Designing a minibinder for a YkgJ family cysteine cluster protein

How can one small protein complement a surface that mixes aromatic rings, strand backbone and charges of both signs? That is the problem posed by this site on a YkgJ family cysteine cluster protein from a Candidatus Bathyarchaeota archaeon.

Target: MDEPTYYLGHLNYSKDGVEEEIEFFYPSNVEWKCVHCGACCGDVGDRVRMIRLLDKDLDRIKATGEYDFFDDWDEGSFSTLMKKVDGKCVFLTEEGCRIYDDRALLCRMYPFWLERQEDIFVFGVDKGCPGTEKGEPLDEDFFRTLLKMALESMDY

Starting binder, 86 residues: MKLRFELSDEELKVMRKAFIKLGRFLFRKFGNKDVRFIYYKKDDDLFDDGDDVSAMILEFFPNDDFYLRFELDFEDKYFEIELKRR

A model of the two together, with the target as the first chain:
């Protein structure tokens, strides 16, 4: 897959009655659809997959009846780390993630990731996701929704 | 014509921020048709594990005859400006 061309997008973000216009760069012309392959759920070769969890991620997953799926982690807004067995997320099955609908933020954003440069956000895309080049082309609305979800989850 | 400036690690950090702000300015001023931004991530990375950006390219097309190409390369550590014909 060739590197995507990026466009500038806009999000009107509301928090506590205060509105802020947030700008972000997003990859244009990317097609993507999750194919439930589980590639994002574990180490690949010598690459270590670290699924960092927000407190909100812990609360959401615990509310489904799960427990003992995390270890301590101390870095910024992410307080814990998803446990792995043999380099794979404890929730990975042969059919994919068994808690798919309740995934952590980082898993829900995959294959996209988010970088912040002062007051601008930049999306990236992991070209290794088998779901890339599947589905319909993603537009600004898709990335705006994704950014909003990420910002709300992280208490931006 | 091509000008290339080698950068230190400290200069790369500064230039990363400046480059993205330049992109924002060009898109605000000229729109999507006259500006192109390309953001390279390493192809062998399955997941984002930090600063895995390999390069950024901005291209500005002010007319039908030529365009300006800006490149910031994090692997080879340079900033480049090139005037190219279309």
């Amino acid at each position: 897959m060739d590197e995507p061309t990026y466009y500038l997008g806009h999000l009107n973000y509301s928090k506590d009655g205060v509105e802020e216009e947030i700008e972000f760069f997003y990859p244009s012309n990317v097609e993507w659809k999750c194919v439930h392959c589980g590639a994002c759920c574990g180490d690949v070769g010598d690459r270590v997959r670290m699924i960092r969890l927000l407190d909100k991620d812990l609360d959401r997953i615990k509310a489904t009846g799960e427990y003992d799926f995390f270890d301590d982690w101390d870095e910024g807004s992410f307080s814990t780390l998803m446990k792995k067995v043999d380099g794979k997320c404890v929730f990975l099955t042969e059919e994919g993630c068994r808690i798919y609908d309740d995934r952590a933020l980082l898993c829900r954003m995959y294959p996209f990731w988010l970088e912040r440069q002062e007051d601008i956000f930049v999306f990236g895309v992991d070209k290794g996701c088998p779901g890339t080049e599947k589905g319909e082309p993603l537009d600004e609305d898709f990335f705006r929704t994704l950014l909003k979800m990420a910002l709300e989850s992280m208490d931006y | 014509m091509k000008l290339r400036f080698e950068l230190s690690d400290e200069e790369l950090k500064v230039m990363r921020k400046a480059f993205i702000k330049l992109g924002r300015f060009l898109f605000r001023k000229f729109g999507n048709k006259d500006v192109r931004f390309i953001y390279y991530k390493k192809d062998d990375d399955l997941f984002d594990d930090g600063d895995d950006v390999s390069a950024m390219i901005l291209e500005f097309f002010p007319n039908d005859d030529f365009y300006l190409r800006f490149e910031l390369d994090f692997e080879d550590k340079y900033f480049e400006i090139e005037l190219k014909r279309r």

Every structure here, and every verdict on binding, is computed rather than measured. Each variant adds mutations to the running best binder, and they carry forward only where stated.

Problem: The binder's helical Arg16 forms a salt bridge with target Glu115 and rests against Gln117. Could R16E give a tighter predicted hold?

Solution: No, the predicted hold is looser. No reliable pose emerges, but an acid facing Glu115 probably turns attraction into repulsion.

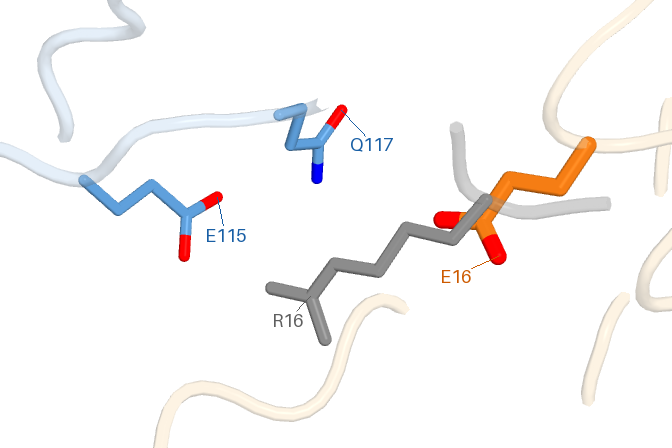
R16E, with the old side chain gray, the new one orange, and target Glu115 and Gln117 blue. Here and below, any dashes link polar atoms that lie close in one sampled model; a bond that most other predictions lack is treated as absent in the text.

Problem: Lys41, on the binder's second strand, leans on target Trp113. Would K41Y change predicted binding?

Solution: Yes, it is predicted to bind more strongly and becomes the running best. Tyr41 meets target Pro4, Trp113, Val125 and Lys127, and hydrogen-bonds to Tyr6 and, through backbone, Glu3. A ring with a polar tip seems to suit this mixed patch.

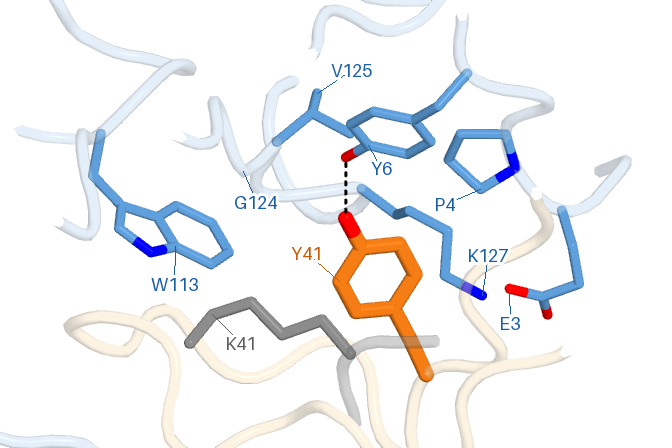
K41Y among target Glu3, Pro4, Tyr6, Trp113, Val125 and Lys127.

Problem: Binder strand residue Tyr39 touches target Tyr6 and Val122. In the binder's loop, Phe47 contacts target Arg49, Tyr110 and Asp126, while Asp48 grazes target Trp113. Say what Y39L, F47P and D48N do to the modelled interaction.

Solution: They tighten the modelled interaction and are kept. Leu39 retains target Tyr6, Pro47 meets target Arg47, and Asn48 has no lasting partner. Binder Lys17 and Val53 gain target Glu118 and Trp113, respectively, so the benefit may be indirect.

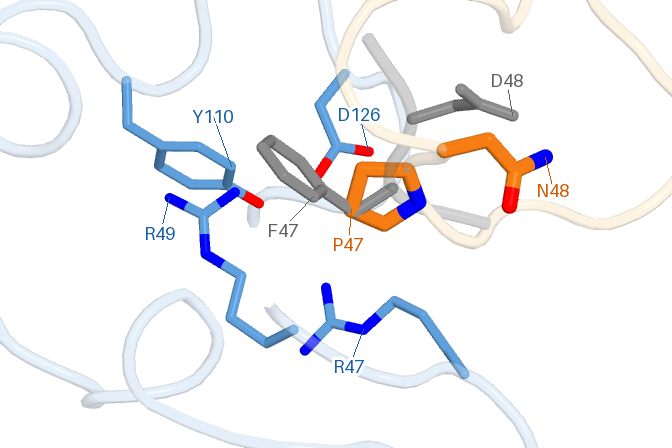
F47P and D48N with target Arg47, Arg49, Tyr110 and Asp126.

Problem: The binder's helical Lys21 pairs with target Glu118. On its strand, Arg36 brushes target Thr5, and Phe37 contacts target Tyr6 and Phe25, bonding to Tyr6's backbone. Its loop Gly50 skims target Trp113. Could K21L, R36A, F37V and G50M tighten the predicted hold?

Solution: No, the predicted hold is far looser. Met50 adds packing and Val37 keeps the backbone bond, but loses target Phe25. Salt bridges to target Glu115 and Glu118 also vanish. These losses plausibly outweigh the gain.

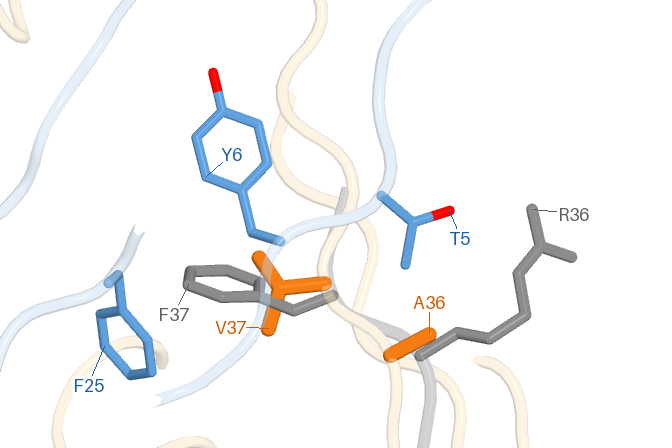
F37V and R36A beside target Thr5, Tyr6 and Phe25.

Problem: Binder loop residue Asp52 only grazes target Trp113. Would D52K alter predicted binding?

Solution: No, predicted binding is essentially unchanged, and Asp52 stays. Lys52 is equally peripheral, which may explain the tolerance, although binder Lys17 and Val53 lose their contacts.

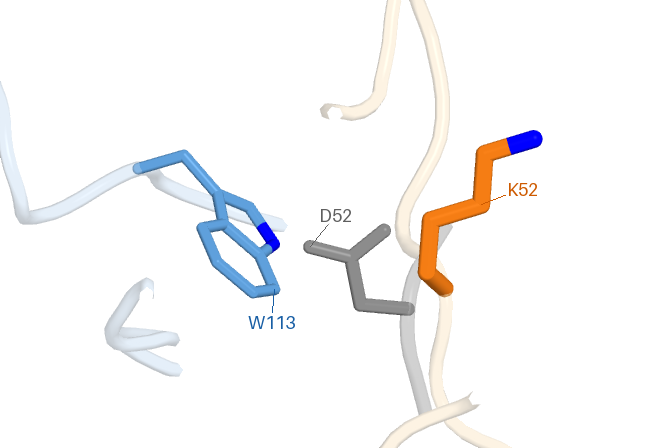
D52K near target Trp113.

Problem: The binder's helical Arg24 forms salt bridges with target Glu23 and Asp119 and lies against Phe25 and Ile120. Say what R24E does to the modelled interaction.

Solution: It greatly loosens the modelled interaction. Glu24 still reaches target Ile120 but sits close to Glu23, and binder Lys21 loses its salt bridge. Placing an acid among acids is the likely cause.

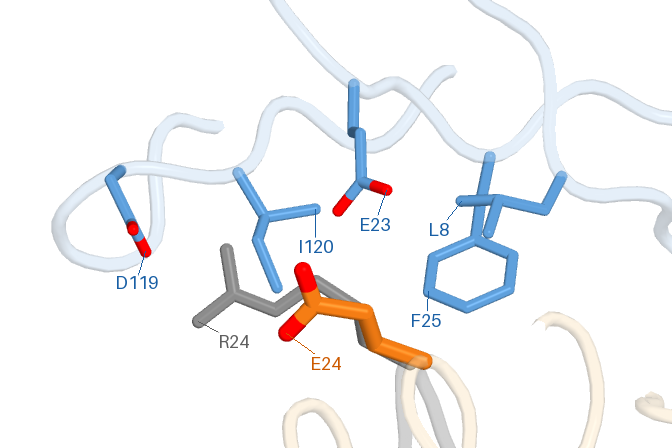
R24E with target Glu23, Phe25, Asp119 and Ile120.

Problem: Binder Tyr41 contacts target Pro4, Val125 and Lys127, hydrogen-bonding to Tyr6 and Val125's backbone. The binder's loop residues Asp43 and Asp51 lack steady partners. Could Y41I, D43P and D51Y give a tighter predicted hold?

Solution: No, a much looser hold is predicted. Ile41 and Tyr51 both meet target Trp113, but the pose shifts and binder Ile20 leaves target Phe25 and Val122. That displacement may be costly, though no single mutation can be blamed.

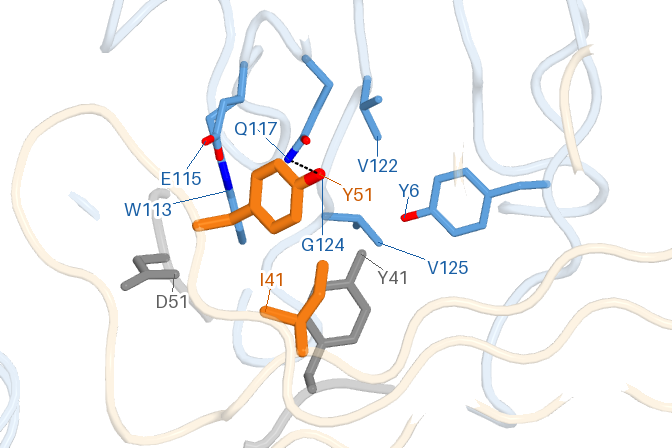
Y41I and D51Y with target Tyr6, Trp113, Glu115 and Val125.

Problem: On the binder's helix, Ile20 nestles among target Phe25, Gln117, Ile120 and Val122, and Lys21 pairs with target Glu118. In its loop, Asp44 lacks a steady partner and Gly50 skims target Trp113. Would I20L, K21R, D44S and G50P change predicted binding?

Solution: Yes, stronger binding is predicted, and all four carry forward. Leu20 keeps those neighbours except Ile120, Arg21 preserves the salt bridge, Ser44 stays free, and Pro50 settles against target Trp113 and Glu115. Added packing or a stiffer loop may help, but the contributions cannot be separated.

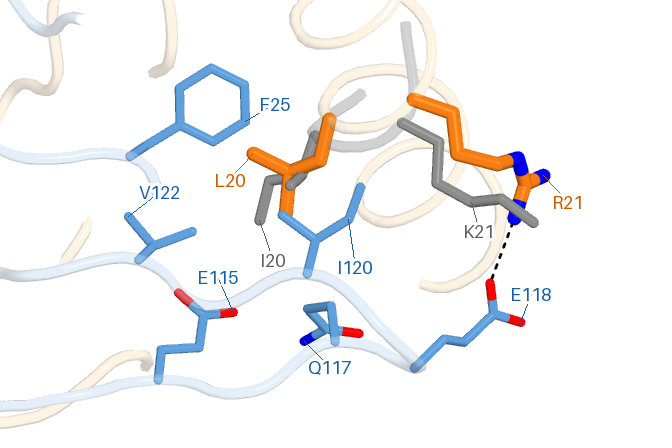
I20L and K21R with target Phe25, Gln117, Glu118 and Val122.

Problem: Binder Phe37 contacts target Tyr6 and Phe25 and bonds to Tyr6's backbone. Binder Pro47 makes a backbone hydrogen bond with target Trp113, which binder Asn48 brushes. Say what F37P, P47F and N48D do to the modelled interaction.

Solution: They loosen the modelled interaction severely, leaving no trustworthy pose. Proline lacks a backbone amide hydrogen and may disrupt strand pairing at position 37, though the loop mutations could contribute.

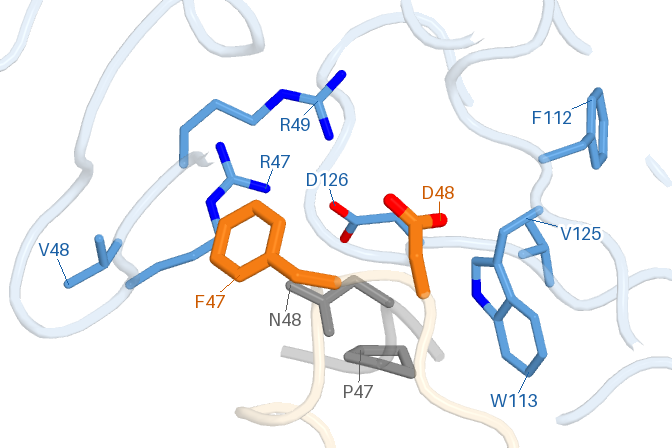
P47F and N48D, laid onto the earlier design's pose, with target Arg47, Arg49, Trp113 and Asp126.

Problem: Binder Leu20 touches target Phe25, Gln117 and Val122. In the binder's loops, Asn32 rests on target Tyr7 and Asp49 grazes target Trp113. Could L20V, N32L and D49E tighten the predicted hold?

Solution: No, the predicted hold loosens. All three positions keep their partners, and Val20 adds target Ile120, so the contacts do not explain the decline.

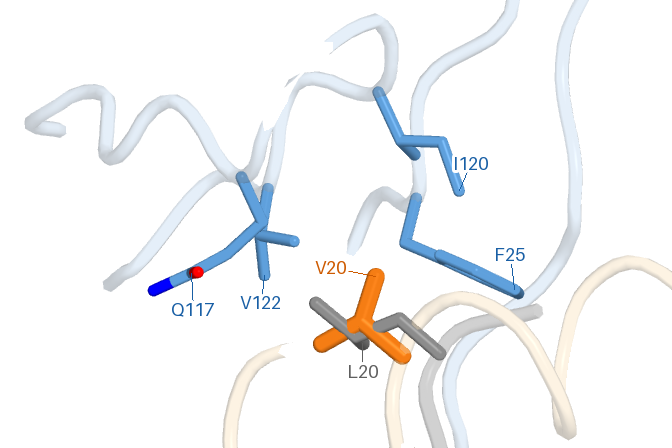
L20V among target Phe25, Gln117, Ile120 and Val122.

Problem: Binder Phe37 lies against target Tyr6 and Phe25. In the binder's loop, Ser44 is unengaged and Asp45 skims target Asp126 and Gly128. Would F37Q, S44D and D45Y alter predicted binding?

Solution: Yes, far weaker binding is predicted. Gln37 keeps its neighbours and backbone bond, Asp44 pairs with target Lys127, and Tyr45 adds packing, while binder Tyr41 loses its bond to target Val125. A polar amide may substitute poorly for a ring among aromatics, although that mutation is not tested alone.

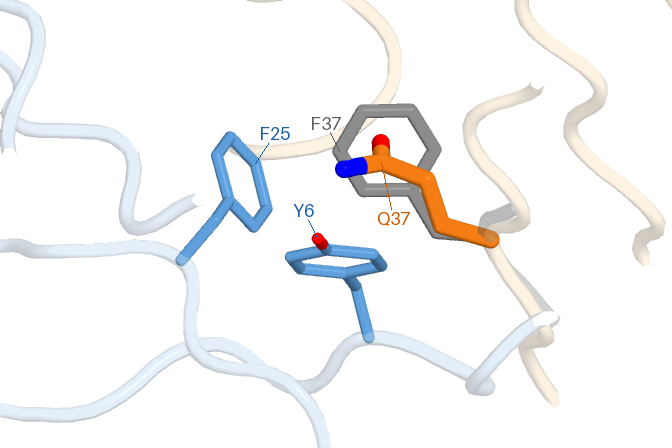
F37Q beside target Tyr6 and Phe25.

Problem: In the binder's loops, Asn32 contacts target Tyr7, Leu46 brushes target Arg47, and Asp49 grazes target Trp113. Say what N32L, L46Q and D49W do to the modelled interaction.

Solution: They loosen the modelled interaction sharply. Leu32 keeps target Tyr7, Gln46 meets target Val44, and Trp49 lies against target Arg47 and Arg49. Binder Pro50 loses target Glu115, but the contact changes are mostly gains and offer no clear explanation.

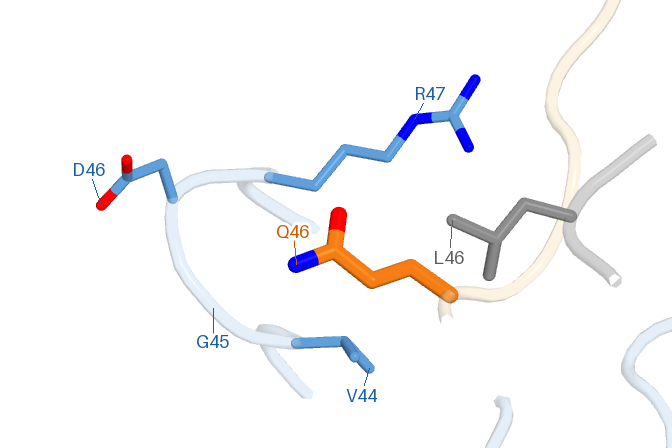
L46Q, with the old binder laid onto the new pose, near target Val44 and Arg47.

Problem: On the binder's strands, Ile38 lightly touches target Glu3, Pro4 and Thr5; Tyr41 contacts target Trp113 and hydrogen-bonds to Tyr6 and Val125; Ile57 has no steady partner. Could I38V, Y41I and I57V give a tighter predicted hold?

Solution: Yes, a tighter hold is predicted, making this the running best. Ile41 keeps target Trp113 and makes backbone hydrogen bonds with Glu3 and Lys127, while both valines remain peripheral. Y41I also appears in an earlier setback, so its accompanying mutations probably matter.

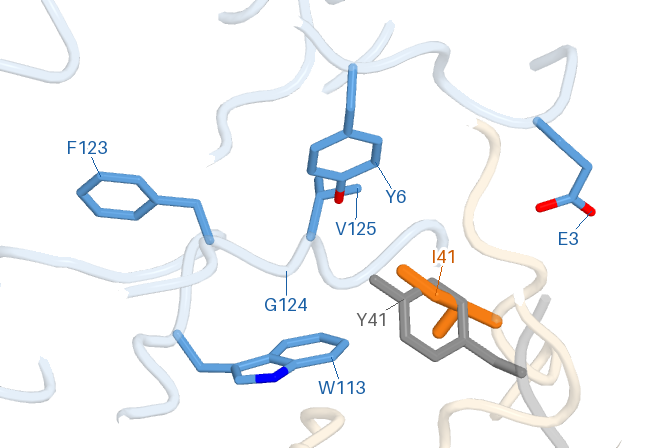
Y41I with target Glu3, Tyr6, Trp113 and Val125.

Problem: In the binder's loop, Asp45 touches target Val44, Pro47 touches target Arg49, and Pro50 rests on target Trp113 and Glu115. Would D45P, P47F and P50G change predicted binding?

Solution: No, predicted binding stays similar, and the running best stands. All three positions largely disengage while binder Asp52 gains target Trp113, suggesting that this loop can trade contacts cheaply.

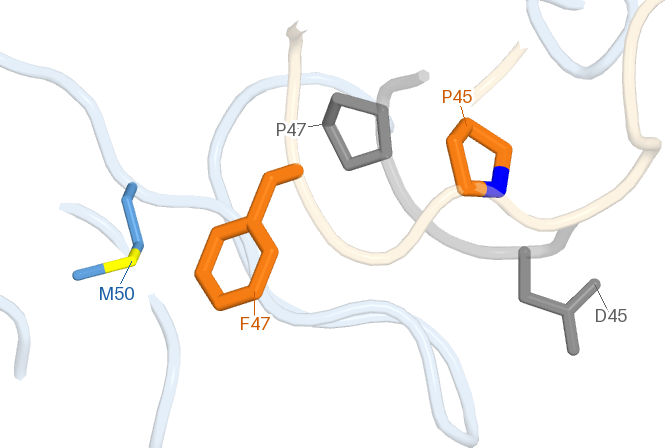
P47F and D45P, with the old binder laid onto the new pose, and target Met50.

Problem: The binder's helical Arg16 and Arg28 form salt bridges with target Glu115 and Glu23, respectively, and its Pro50 contacts target Trp113 and Glu115. Say what R16S, R28Y and P50K do to the modelled interaction.

Solution: They greatly loosen the modelled interaction, and no dependable pose remains. Removing both arginines' charge pairing is a plausible cause, though Lys50 may share responsibility.

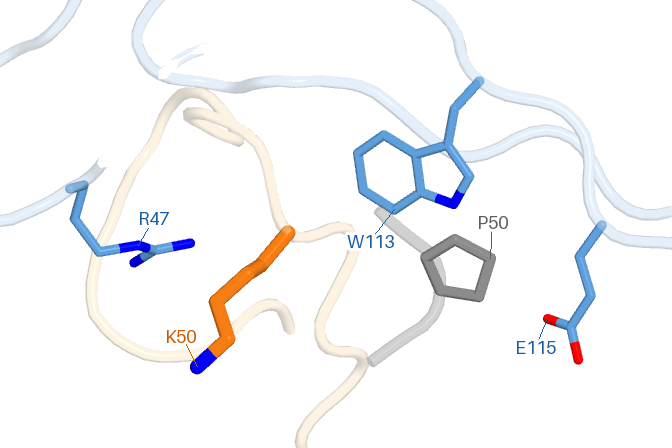
P50K, laid onto the earlier design's pose, with target Arg47, Trp113 and Glu115.

The overall best is the variant that adds I38V, Y41I and I57V. It also carries I20L, K21R, Y39L, D44S, F47P, D48N and G50P, has a confidently modelled interface, and is predicted to bind far better than the start.

Final binder: MKLRFELSDEELKVMRKAFLRLGRFLFRKFGNKDVRFVLYIKDSDLPNDPDDVSAMVLEFFPNDDFYLRFELDFEDKYFEIELKRR

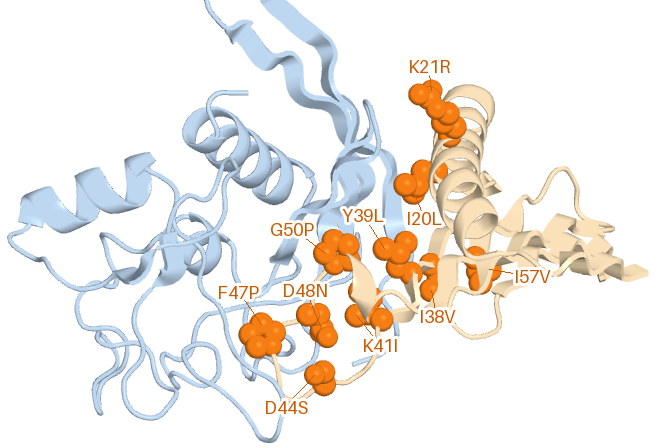
The final complex, with the target pale blue, the binder pale orange, and side chains that differ from the start as orange spheres.

What does this target want? The predictions favor a positively charged helix face, with binder arginines at 16, 21, 24 and 28 meeting target Glu23, Glu115, Glu118 and Asp119. The evidence is cleanest at 16 and 24. Beside these charges, hydrophobic binder residues Leu20, Phe27 and Phe37 cover target Phe25, and Phe37 also pairs its backbone with target Tyr6.

Binder position 41 appears to suit tyrosine or isoleucine against target Trp113, depending on context. The following loop tolerates some variation, but bulky additions there do not reliably help. The predictions argue against acids at binder positions 16 and 24 and, less directly, against replacing Phe37, since every combination that does so fares far worse.